An antibody against this site on a non-heme iron oxygenase ferredoxin subunit, from an Actinomycetota bacterium, faces mixed chemistry. Exposed hydrophobic side chains lie among charged groups and open loop backbone, so covering the greasy parts also takes water away from their polar neighbours. All structures and outcomes here are a model's predictions, unverified by experiment.

Target sequence: MTLQDVYRLGDLVDGQAVRVVVGAQPIALVLTDGELFAVDDRCSHADVSLSEGEVEGCLIECWLHGSQFDLRTGQPTCLPANAPVATFSVAVSGEGPDARILIDV

Starting antibody Fv: VH: EVQLLESGPGLVKPSQTLSLTCTVSGGSISDSDYGWSWIRQHPGKGLEWIGYIGRGDKLYYNPSLKSRVAMSVDTSKNQFSLTLSSVTAADTAVYYCARLDLEEIAFDIWGQGTLVTVSS VL: DIQMTQSPSSLSASVGDRVTIACRASQSVFSSLNWYQQKPGKAPKLLIYAASNLQSGVPSRFSGSGSGTDFTLTISSVRPEDFATYFCQQIWTIKTTFGQGTKVDIK

A model of the two together, with the target as the first chain:
């Protein structure tokens, strides 16, 4: 397993989720309250993209059903989702806005 | 048997605001199994999604329209509405309201559509 | 944005023919792909949801297949009432997008 360079830190806004793809794996990359998280972009309840949902603190909400997932653990916090989403380790290489975000898939 | 019906003016002058209402009959707009959407079809072209009202009345808009579009729900009238400001001839289309079935993840019921013409 | 490309743009078929319509997504939409039928002057009608599930009330001659980027709608034996335009739609993302349509003319 190797770290993959997926995004420029300066292009990501706090409170924002974006979709990045590593191989065949879509990943929701999230910056919130100064912290970076990466989770499976596929909602565990249905094949819809989590990165298009709202981010509140360390929670991301699926736009379809309103299920929320804890970005730190991938665990759902409310129905109808009842299974976790995978989480991925995130690292930053470099300094300032040109720093690169790396994900271990 | 749930039915959706669009209403509003069919002719709008450029730079004005287009306003449409969708009336839901035979079911409740508050039913948590469904979401509600506006979709338009330009003459001789495909379909373009405008926006979606999800659970908790959360609003999602097509980014290409988001500066001009507003949607709302009136549960007392079992209706949801669309406004589109600063219209041009490019906004001429048939406007549909549609129900999103949250289990199928598909638009299972559509209104009959209403043609809105923007004419200078 | 995910672009949906249908082929062919139009076709003619005789009653009883097998008709196949292709839909390709610019990136994977998994199985979040729907098919709609639209007749002139009418709203779209849902035929297939989640790539392969037949909507209630739709004749069994309609079927869908595929996943990821490549999808197919099949009409096993075309009938006169199947003259229409067919649209695919991805709903993997909330900015749902539709194919440009395939017009089927019955000879």
């Amino acid at each position: 397993m190797t770290l993959q360079d997926v995004y420029r830190l300066g292009d990501l806004v706090d409170g924002q989720a974006v979709r990045v793809v590593v191989g065949a794996q879509p990943i929701a990359l999230v910056l919130t309250d100064g912290e970076l998280f990466a989770v499976d972009d596929r909602c565990s309840h249905a094949d819809v993209s989590l990165s298009e949902g709202e981010v509140e603190g360390c929670l991301i909400e699926c736009w379809l059903h309103g299920s929320q997932f804890d970005l730190r653990t991938g665990q759902p916090t409310c129905l109808p989702a009842n299974a976790p989403v995978a989480t991925f380790s995130v690292a930053v290489s470099g300094e300032g806005p040109d720093a690169r975000i790396l994900i271990d898939v | 048997e749930v039915q959706l019906l669009e209403s509003g003016p069919g002719l709008v002058k450029p730079s004005q605001t287009l306003s449409l209402t969708c009336t839901v009959s035979g079911g409740s707009i508050s039913d948590s199994d469904y979401g509600w959407s506006w979709i338009r079809q330009h003459p001789g072209k495909g379909l373009e999604w405008i926006g979606y009202i999800g659970r908790g009345d959360k609003l999602y808009y097509n980014p290409s329209l988001k500066s001009r579009v507003a949607m709302s729900v009136d549960t007392s009238k079992n209706q949801f509405s669309l406004t589109l400001s600063s219209v041009t001839a490019a906004d001429t289309a048939v406007y549909y309201c549609a129900r999103l079935d949250l289990e199928e993840i598909a638009f299972d019921i559509w209104g009959q559509g209403t043609l809105v013409t923007v004419s200078s | 944005d995910i672009q949906m490309t249908q082929s062919p743009s139009s076709l003619s078929a005789s009653v009883g023919d097998r008709v196949t319509i292709a839909c390709r997504a610019s990136q994977s939409v998994f199985s979040s792909l729907n098919w709609y039928q639209q007749k002139p002057g009418k709203a779209p009608k849902l035929l297939i949801y989640a790539a392969s599930n037949l909507q209630s009330g739709v004749p069994s001659r309609f079927s869908g297949s595929g996943s990821g980027t490549d999808f197919t709608l099949t009409i096993s034996s075309v009938r006169p009432e199947d003259f229409a335009t067919y649209f695919c739609q991805q709903i993997w993302t909330i900015k749902t997008t539709f194919g440009q349509g395939t017009k089927v003319d019955i000879k």

HC and LC mark the binder's heavy and light chains, and residues without either label belong to the target. Numbering is sequential along each chain. The template is the best design so far.

At the start, the heavy chain mainly faces target W63, L64 and H65. The light chain covers P26, D41, R42, the stretch from D47 to S49, and E52, and also reaches W63.

## Design 1

Do HC Y52N, HC Y60L, LC T93S and LC I94L leave affinity intact?

Result: No, predicted affinity drops. In CDR-H2, HC Y52 rests against target W63, and asparagine loses that contact. HC L60 and LC L94 preserve their predecessors' contacts, while LC S93 trades packing against E52 for a hydrogen bond. The missing HC 52 ring is a plausible cause, though no edit is isolated.

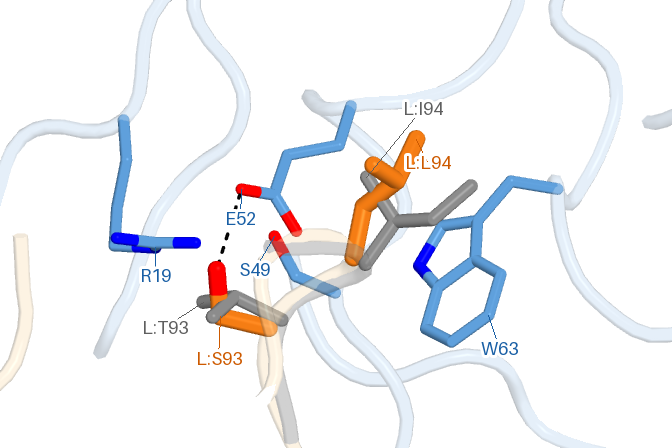
LC I94L and LC T93S near target S49, E52 and W63, with old side chains gray, new ones orange and target residues blue. In every panel, a dashed line is a polar contact in that particular model; a bond that most other predictions lack is treated as absent in the text.

## Design 2

Does HC Y52D with HC Y60V favour binding or disfavour it?

Result: Disfavours it, in the model. Both tyrosines lie against target W63, and neither replacement holds a contact. HC R55 also stops packing against H65. Short side chains probably cannot cover the broad tryptophan ring from these positions.

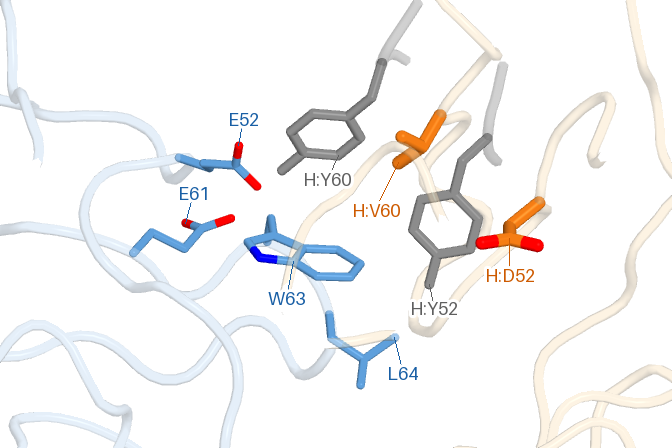
HC Y60V and HC Y52D near target E61, W63 and L64.

## Design 3

Do HC G54L, HC R55T, HC K58N and LC F30I rate as positive, negative or null for affinity?

Result: Positive, the model predicts. HC L54 reaches target W63, where glycine offers no side chain, and HC I105 gains contact with A46. Meanwhile, HC 55 loses its hydrogen bond to the H65 backbone, HC 58 loses salt bridges to E54 and E61, and LC 30 keeps P26 but releases R42 and D47. The added hydrophobic cover may outweigh these losses. All four edits enter the template.

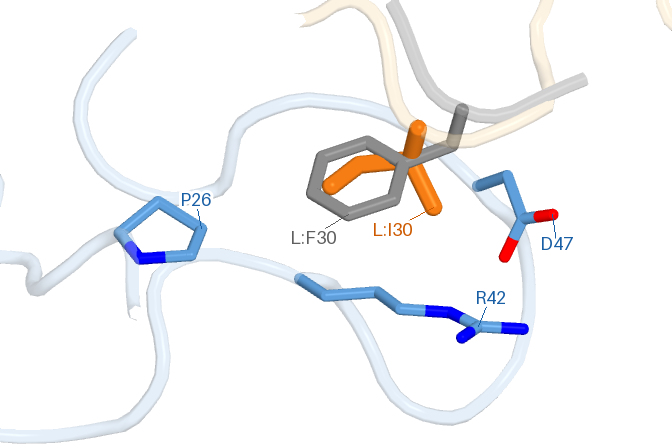
LC F30I near target P26, R42 and D47.

## Design 4

Is HC I105D predicted to improve on the template?

Result: Yes, an improvement. At this CDR-H3 position, isoleucine touches target A46, V48 and L64. Aspartate keeps only L64 of these but hydrogen-bonds to H65, suggesting that a polar partner for the histidine is worth more than the lost packing. LC I30, LC S31 and LC S32 also gain contacts with D47. The edit is carried forward.

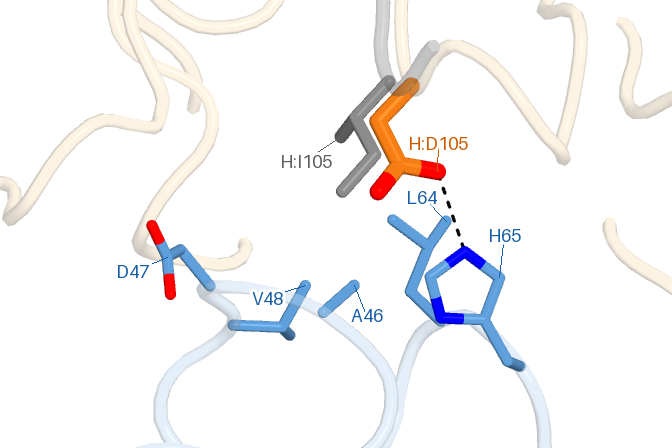
HC I105D near target A46, V48, L64 and H65.

## Design 5

Is affinity intact after HC Y52H and LC S32L?

Result: No, predicted affinity drops sharply. HC H52 only grazes target W63. LC L32, in CDR-L1, still meets D47 but has no hydroxyl to bond with its backbone. HC D105 also loses its hold on L64 and H65, so the damage appears to spread beyond the edited positions.

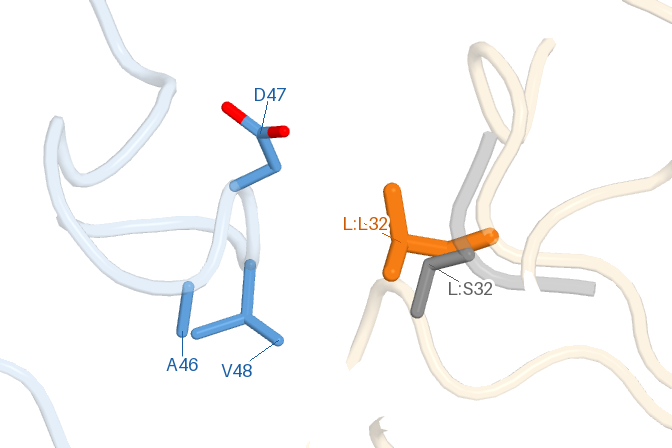
LC S32L near target A46, D47 and V48.

## Design 6

Do HC Y60K, HC D101N, HC D105I and LC W92M favour binding or disfavour it?

Result: They strongly disfavour it, by prediction. In CDR-L3, LC W92 spans target P26, D41, R42, D47, V48 and S49. Methionine retains only V48 and S49 of these, though it adds contacts with R19 and W63. HC I105 gives up the H65 hydrogen bond, while HC 60 and HC 101 have little contact before or after. The losses at LC 92 and HC 105 are the likeliest causes.

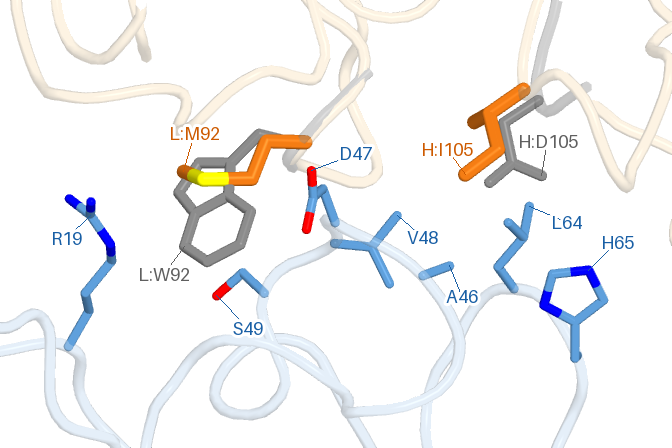
LC W92M and HC D105I near target R19, V48, S49, L64 and H65.

## Design 7

Are HC D105S, LC S32T, LC I91E and LC T93I together positive, negative or null for affinity?

Result: Strongly negative, the model suggests. It cannot place this variant reliably, so the new contacts are unknown. The edits alter hydrogen-bond partners of target H65 and D47, and LC E91 may bring an unwelcome negative charge near D47.

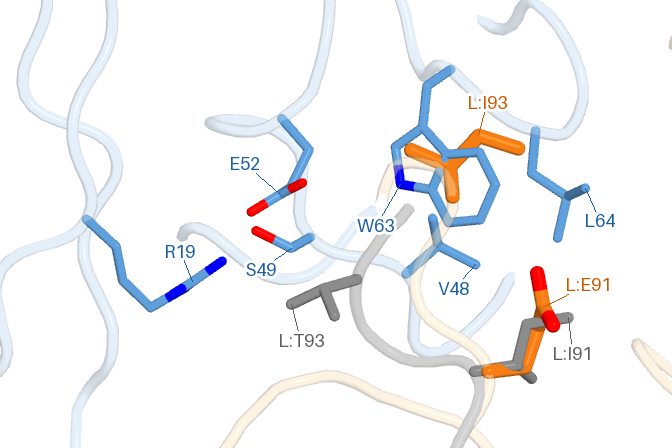
LC T93I and LC I91E, laid onto the template's pose, near target V48, E52 and W63.

## Design 8

Is LC W92K predicted to be an improvement on the template?

Result: No, a large step backward. No dependable binding arrangement emerges with lysine. This single edit shows how much rests on LC W92, probably because a flexible, charged chain cannot replace the wide ring lying across target D41, R42 and D47 to S49.

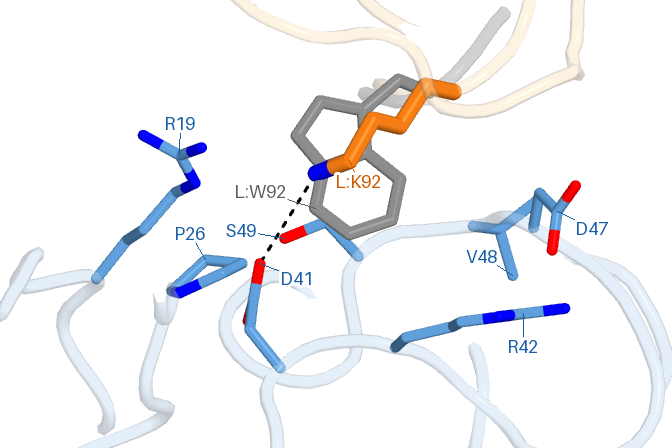
LC W92K near target P26, D41, R42, D47, V48 and S49.

## Design 9

Do HC Y52Q and LC Q27A preserve affinity?

Result: No, computed affinity falls steeply. HC Q52 merely brushes target W63 and L64, and LC A27 loses the glutamine's hydrogen bond to R19. A new bond from HC Y60 to the W63 backbone does not compensate. Either edit could be responsible.

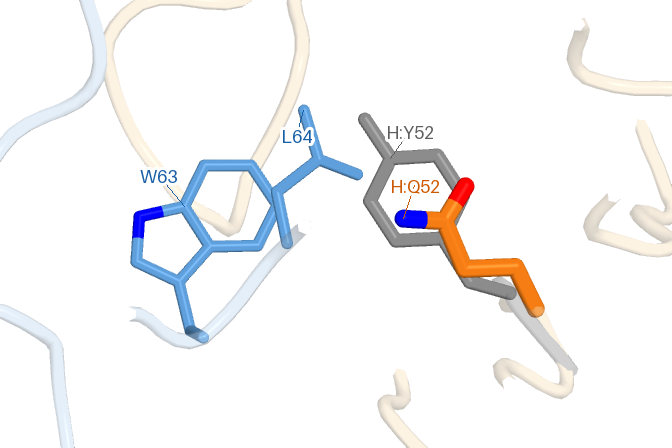
HC Y52Q near target W63 and L64.

## Design 10

Does LC W92R favour binding or disfavour it?

Result: Strongly disfavours it, as modelled. Arginine keeps the backbone hydrogen bond with target S49 and forms a salt bridge with D41. However, it loses packing against P26, R42 and D47 and sits near the positive R19. The salt bridge seems too little to repay the lost ring surface and the repulsion.

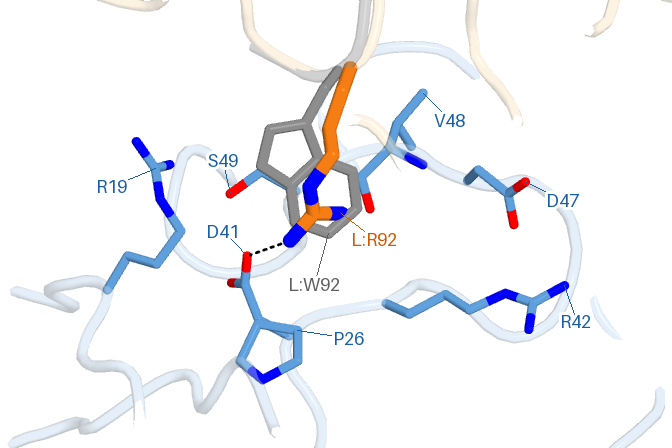
LC W92R near target R19, D41, R42 and S49.

## Design 11

How do HC Y60N, LC I91L, LC W92N and LC I94N rate for affinity: positive, negative or null?

Result: Very negative, by prediction. The modelled complex is too uncertain to read contacts from. Small polar residues replace LC W92 and LC I94, which probably strips away much of the CDR-L3 packing, including that against target E52 and W63.

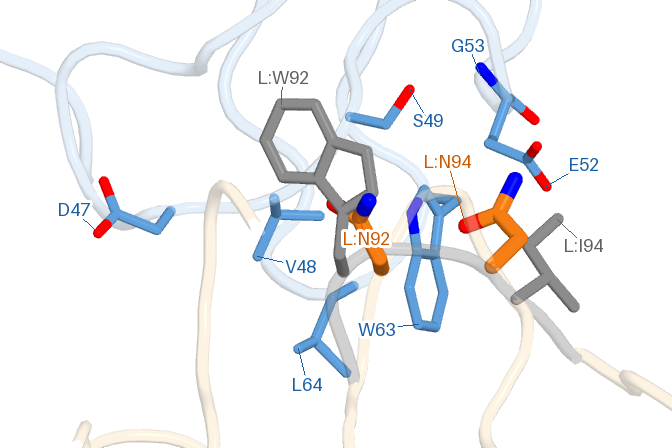
LC W92N and LC I94N, laid onto the template's pose, near target V48, S49, E52 and W63.

## Design 12

Are HC L54I, LC S31H, LC S32N and LC W92Y expected to improve on the template?

Result: No, a step backward. The first three edits preserve their positions' contacts. LC Y92 keeps target D47 to S49, hydrogen-bonds to D41 and reaches R19, but loses P26 and R42. The setback is milder than with other LC 92 replacements, hinting that an aromatic ring partly substitutes for tryptophan.

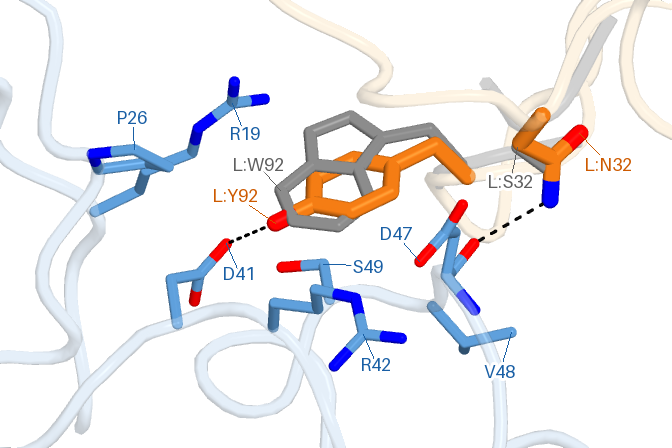
LC W92Y and LC S32N near target R19, D41, D47 and S49.

## Design 13

Do LC I91V and LC I94V leave affinity intact?

Result: No, predicted affinity drops sharply. LC 91 remains marginal to the interface, while LC V94 keeps its backbone bond to target E52 but stops packing against it. Elsewhere, HC D105 loses its H65 bond, and LC I30 shifts from R42 and D47 to P26. Removing one carbon from each side chain may change how the whole binder sits.

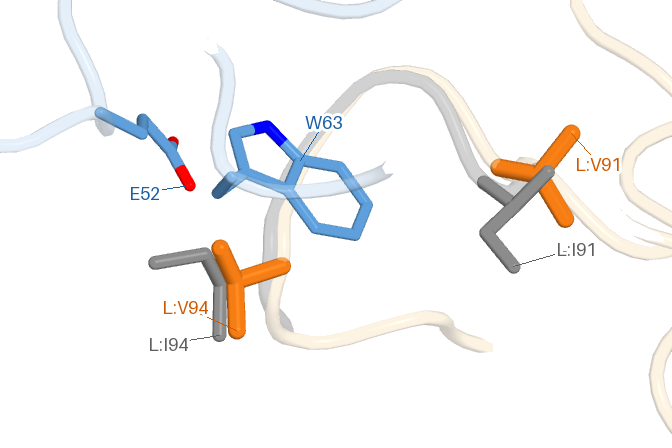
LC I94V and LC I91V near target E52 and W63.

## Design 14

Does HC T55R with LC I30F favour binding or disfavour it?

Result: Favours it, the model predicts. Both edits restore starting residues. HC T55 has no stable contact, whereas arginine forms a salt bridge with target E61, hydrogen-bonds to the W63 and L64 backbone, and lies against H65. It engages more than it does at the start, perhaps because its neighbours have changed. LC F30 adds P26 to its contacts with R42 and D47, although LC Q27 loses its bond to R19. Both edits join the template.

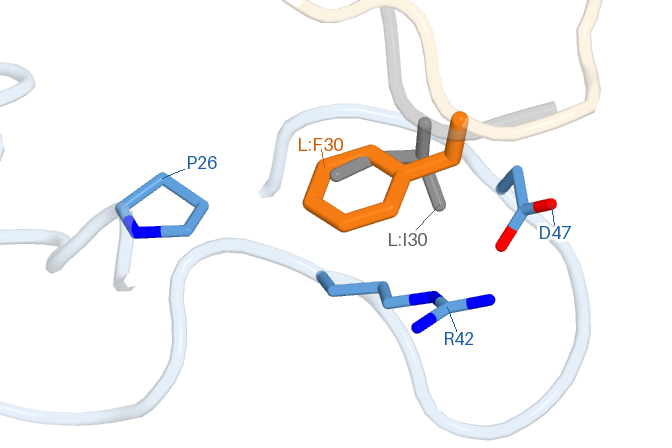
LC I30F near target P26, R42 and D47.

## Design 15

Is LC V29L with LC S32N positive, negative or null for affinity?

Result: Null, most likely, with predicted binding about equal. LC 29 only skims target D47 either way. LC N32 loses packing against D47 but keeps the hydrogen bond to its backbone, which may be the more useful contact. The template stays unchanged.

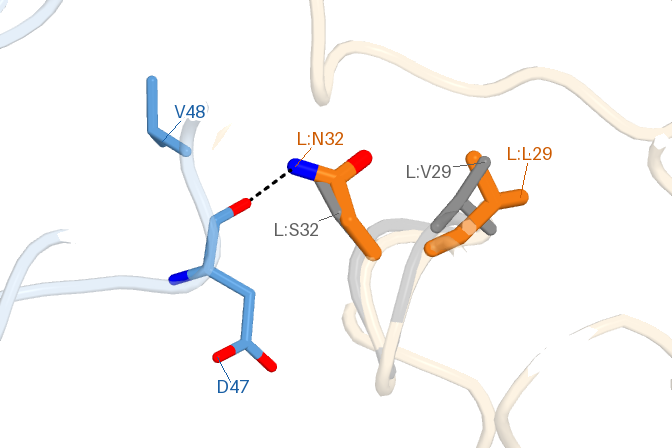
LC S32N and LC V29L near target D47 and V48.

## Design 16

Is HC D105Y with LC T93Y predicted to beat the template?

Result: No, a large step backward. HC Y105 touches target A46 and L64 but forfeits the H65 hydrogen bond, and HC L54 loses L64. LC Y93 keeps E52 and adds packing and a hydrogen bond with R19. The outcome fits a need for the H65 bond, though either tyrosine could be at fault.

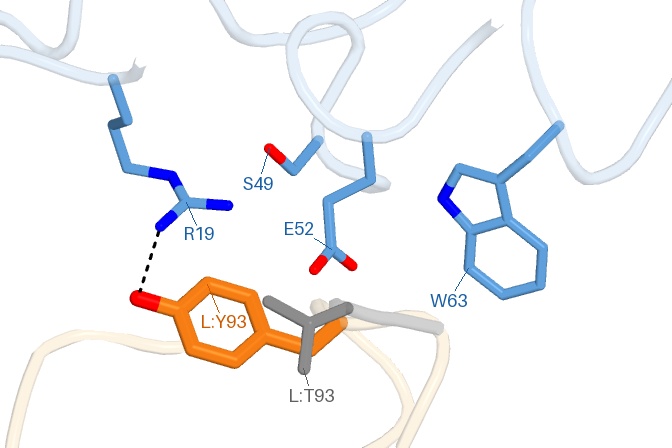
LC T93Y near target R19, S49, E52 and W63.

## Design 17

Does affinity survive HC L102R, LC S32Q, LC I91Y and LC T93N intact?

Result: No, modelled affinity falls a long way. HC R102 keeps its backbone bond to target H65, but its packing moves from L64 to H65. LC Y91 reaches V48 and L64, while LC N93 loosens from E52. LC Q32 bonds to the backbone of A46 instead of D47, and LC F30 and LC S31 also lose D47 contacts. The added bulk may displace CDR-L1.

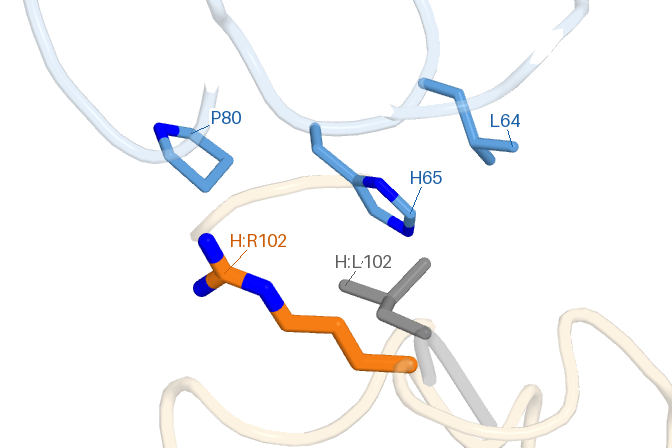
HC L102R near target L64, H65 and P80.

## Design 18

Do HC Y60H and HC L100W favour binding or disfavour it?

Result: They are predicted to disfavour it strongly. HC H60 scarcely reaches target W63, which tyrosine covers. HC W100 gains packing against L64, and HC L102 against H65. Weaker cover of W63 or crowding by the new tryptophan could explain the loss, but the contacts do not settle it.

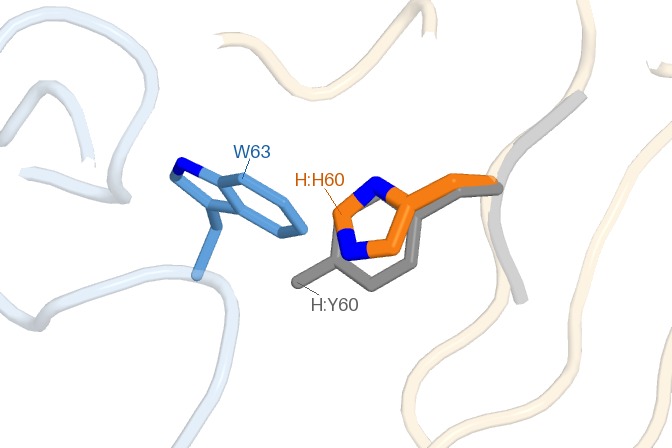
HC Y60H near target W63.

## What this target wants

Design 14 is the best overall, with predicted binding far better than the start. Its net edits are HC G54L, HC K58N and HC I105D.

Final sequence: VH: EVQLLESGPGLVKPSQTLSLTCTVSGGSISDSDYGWSWIRQHPGKGLEWIGYILRGDNLYYNPSLKSRVAMSVDTSKNQFSLTLSSVTAADTAVYYCARLDLEEDAFDIWGQGTLVTVSS VL: DIQMTQSPSSLSASVGDRVTIACRASQSVFSSLNWYQQKPGKAPKLLIYAASNLQSGVPSRFSGSGSGTDFTLTISSVRPEDFATYFCQQIWTIKTTFGQGTKVDIK

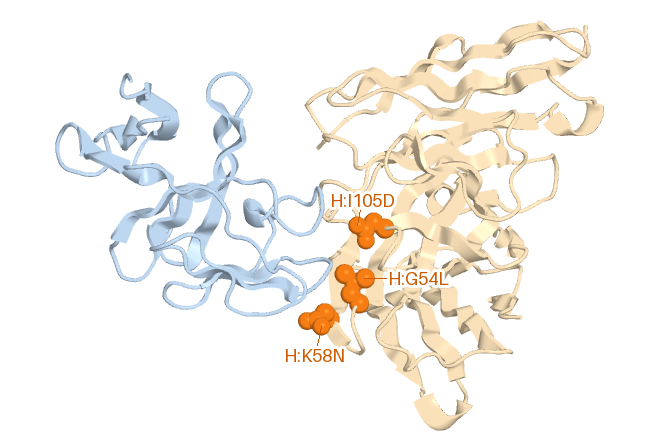
The final complex, with the target pale blue, the binder pale orange and side chains that differ from the start as orange spheres.

The predictions favour tryptophan at LC 92, spread across target D41, R42 and D47 to S49, and aspartate at HC 105, hydrogen-bonded to H65. Single edits support both choices.

The other preferences are inferred from grouped edits. Target W63 and L64 suit a hydrophobic surround: tyrosines at HC 52 and HC 60, leucines at HC 54 and HC 102, and isoleucine at LC 94. Arginine at HC 55 serves E61 and the nearby backbone. Phenylalanine at LC 30 covers P26, R42 and D47, while a small hydrogen-bond donor at LC 32, serine or asparagine, meets the D47 backbone.

The predictions argue against charged or smaller residues at LC 92, shorter side chains around W63, and edits that sacrifice the hydrogen bonds to H65 or D47 made by HC 105 and LC 32, even when new contacts appear elsewhere.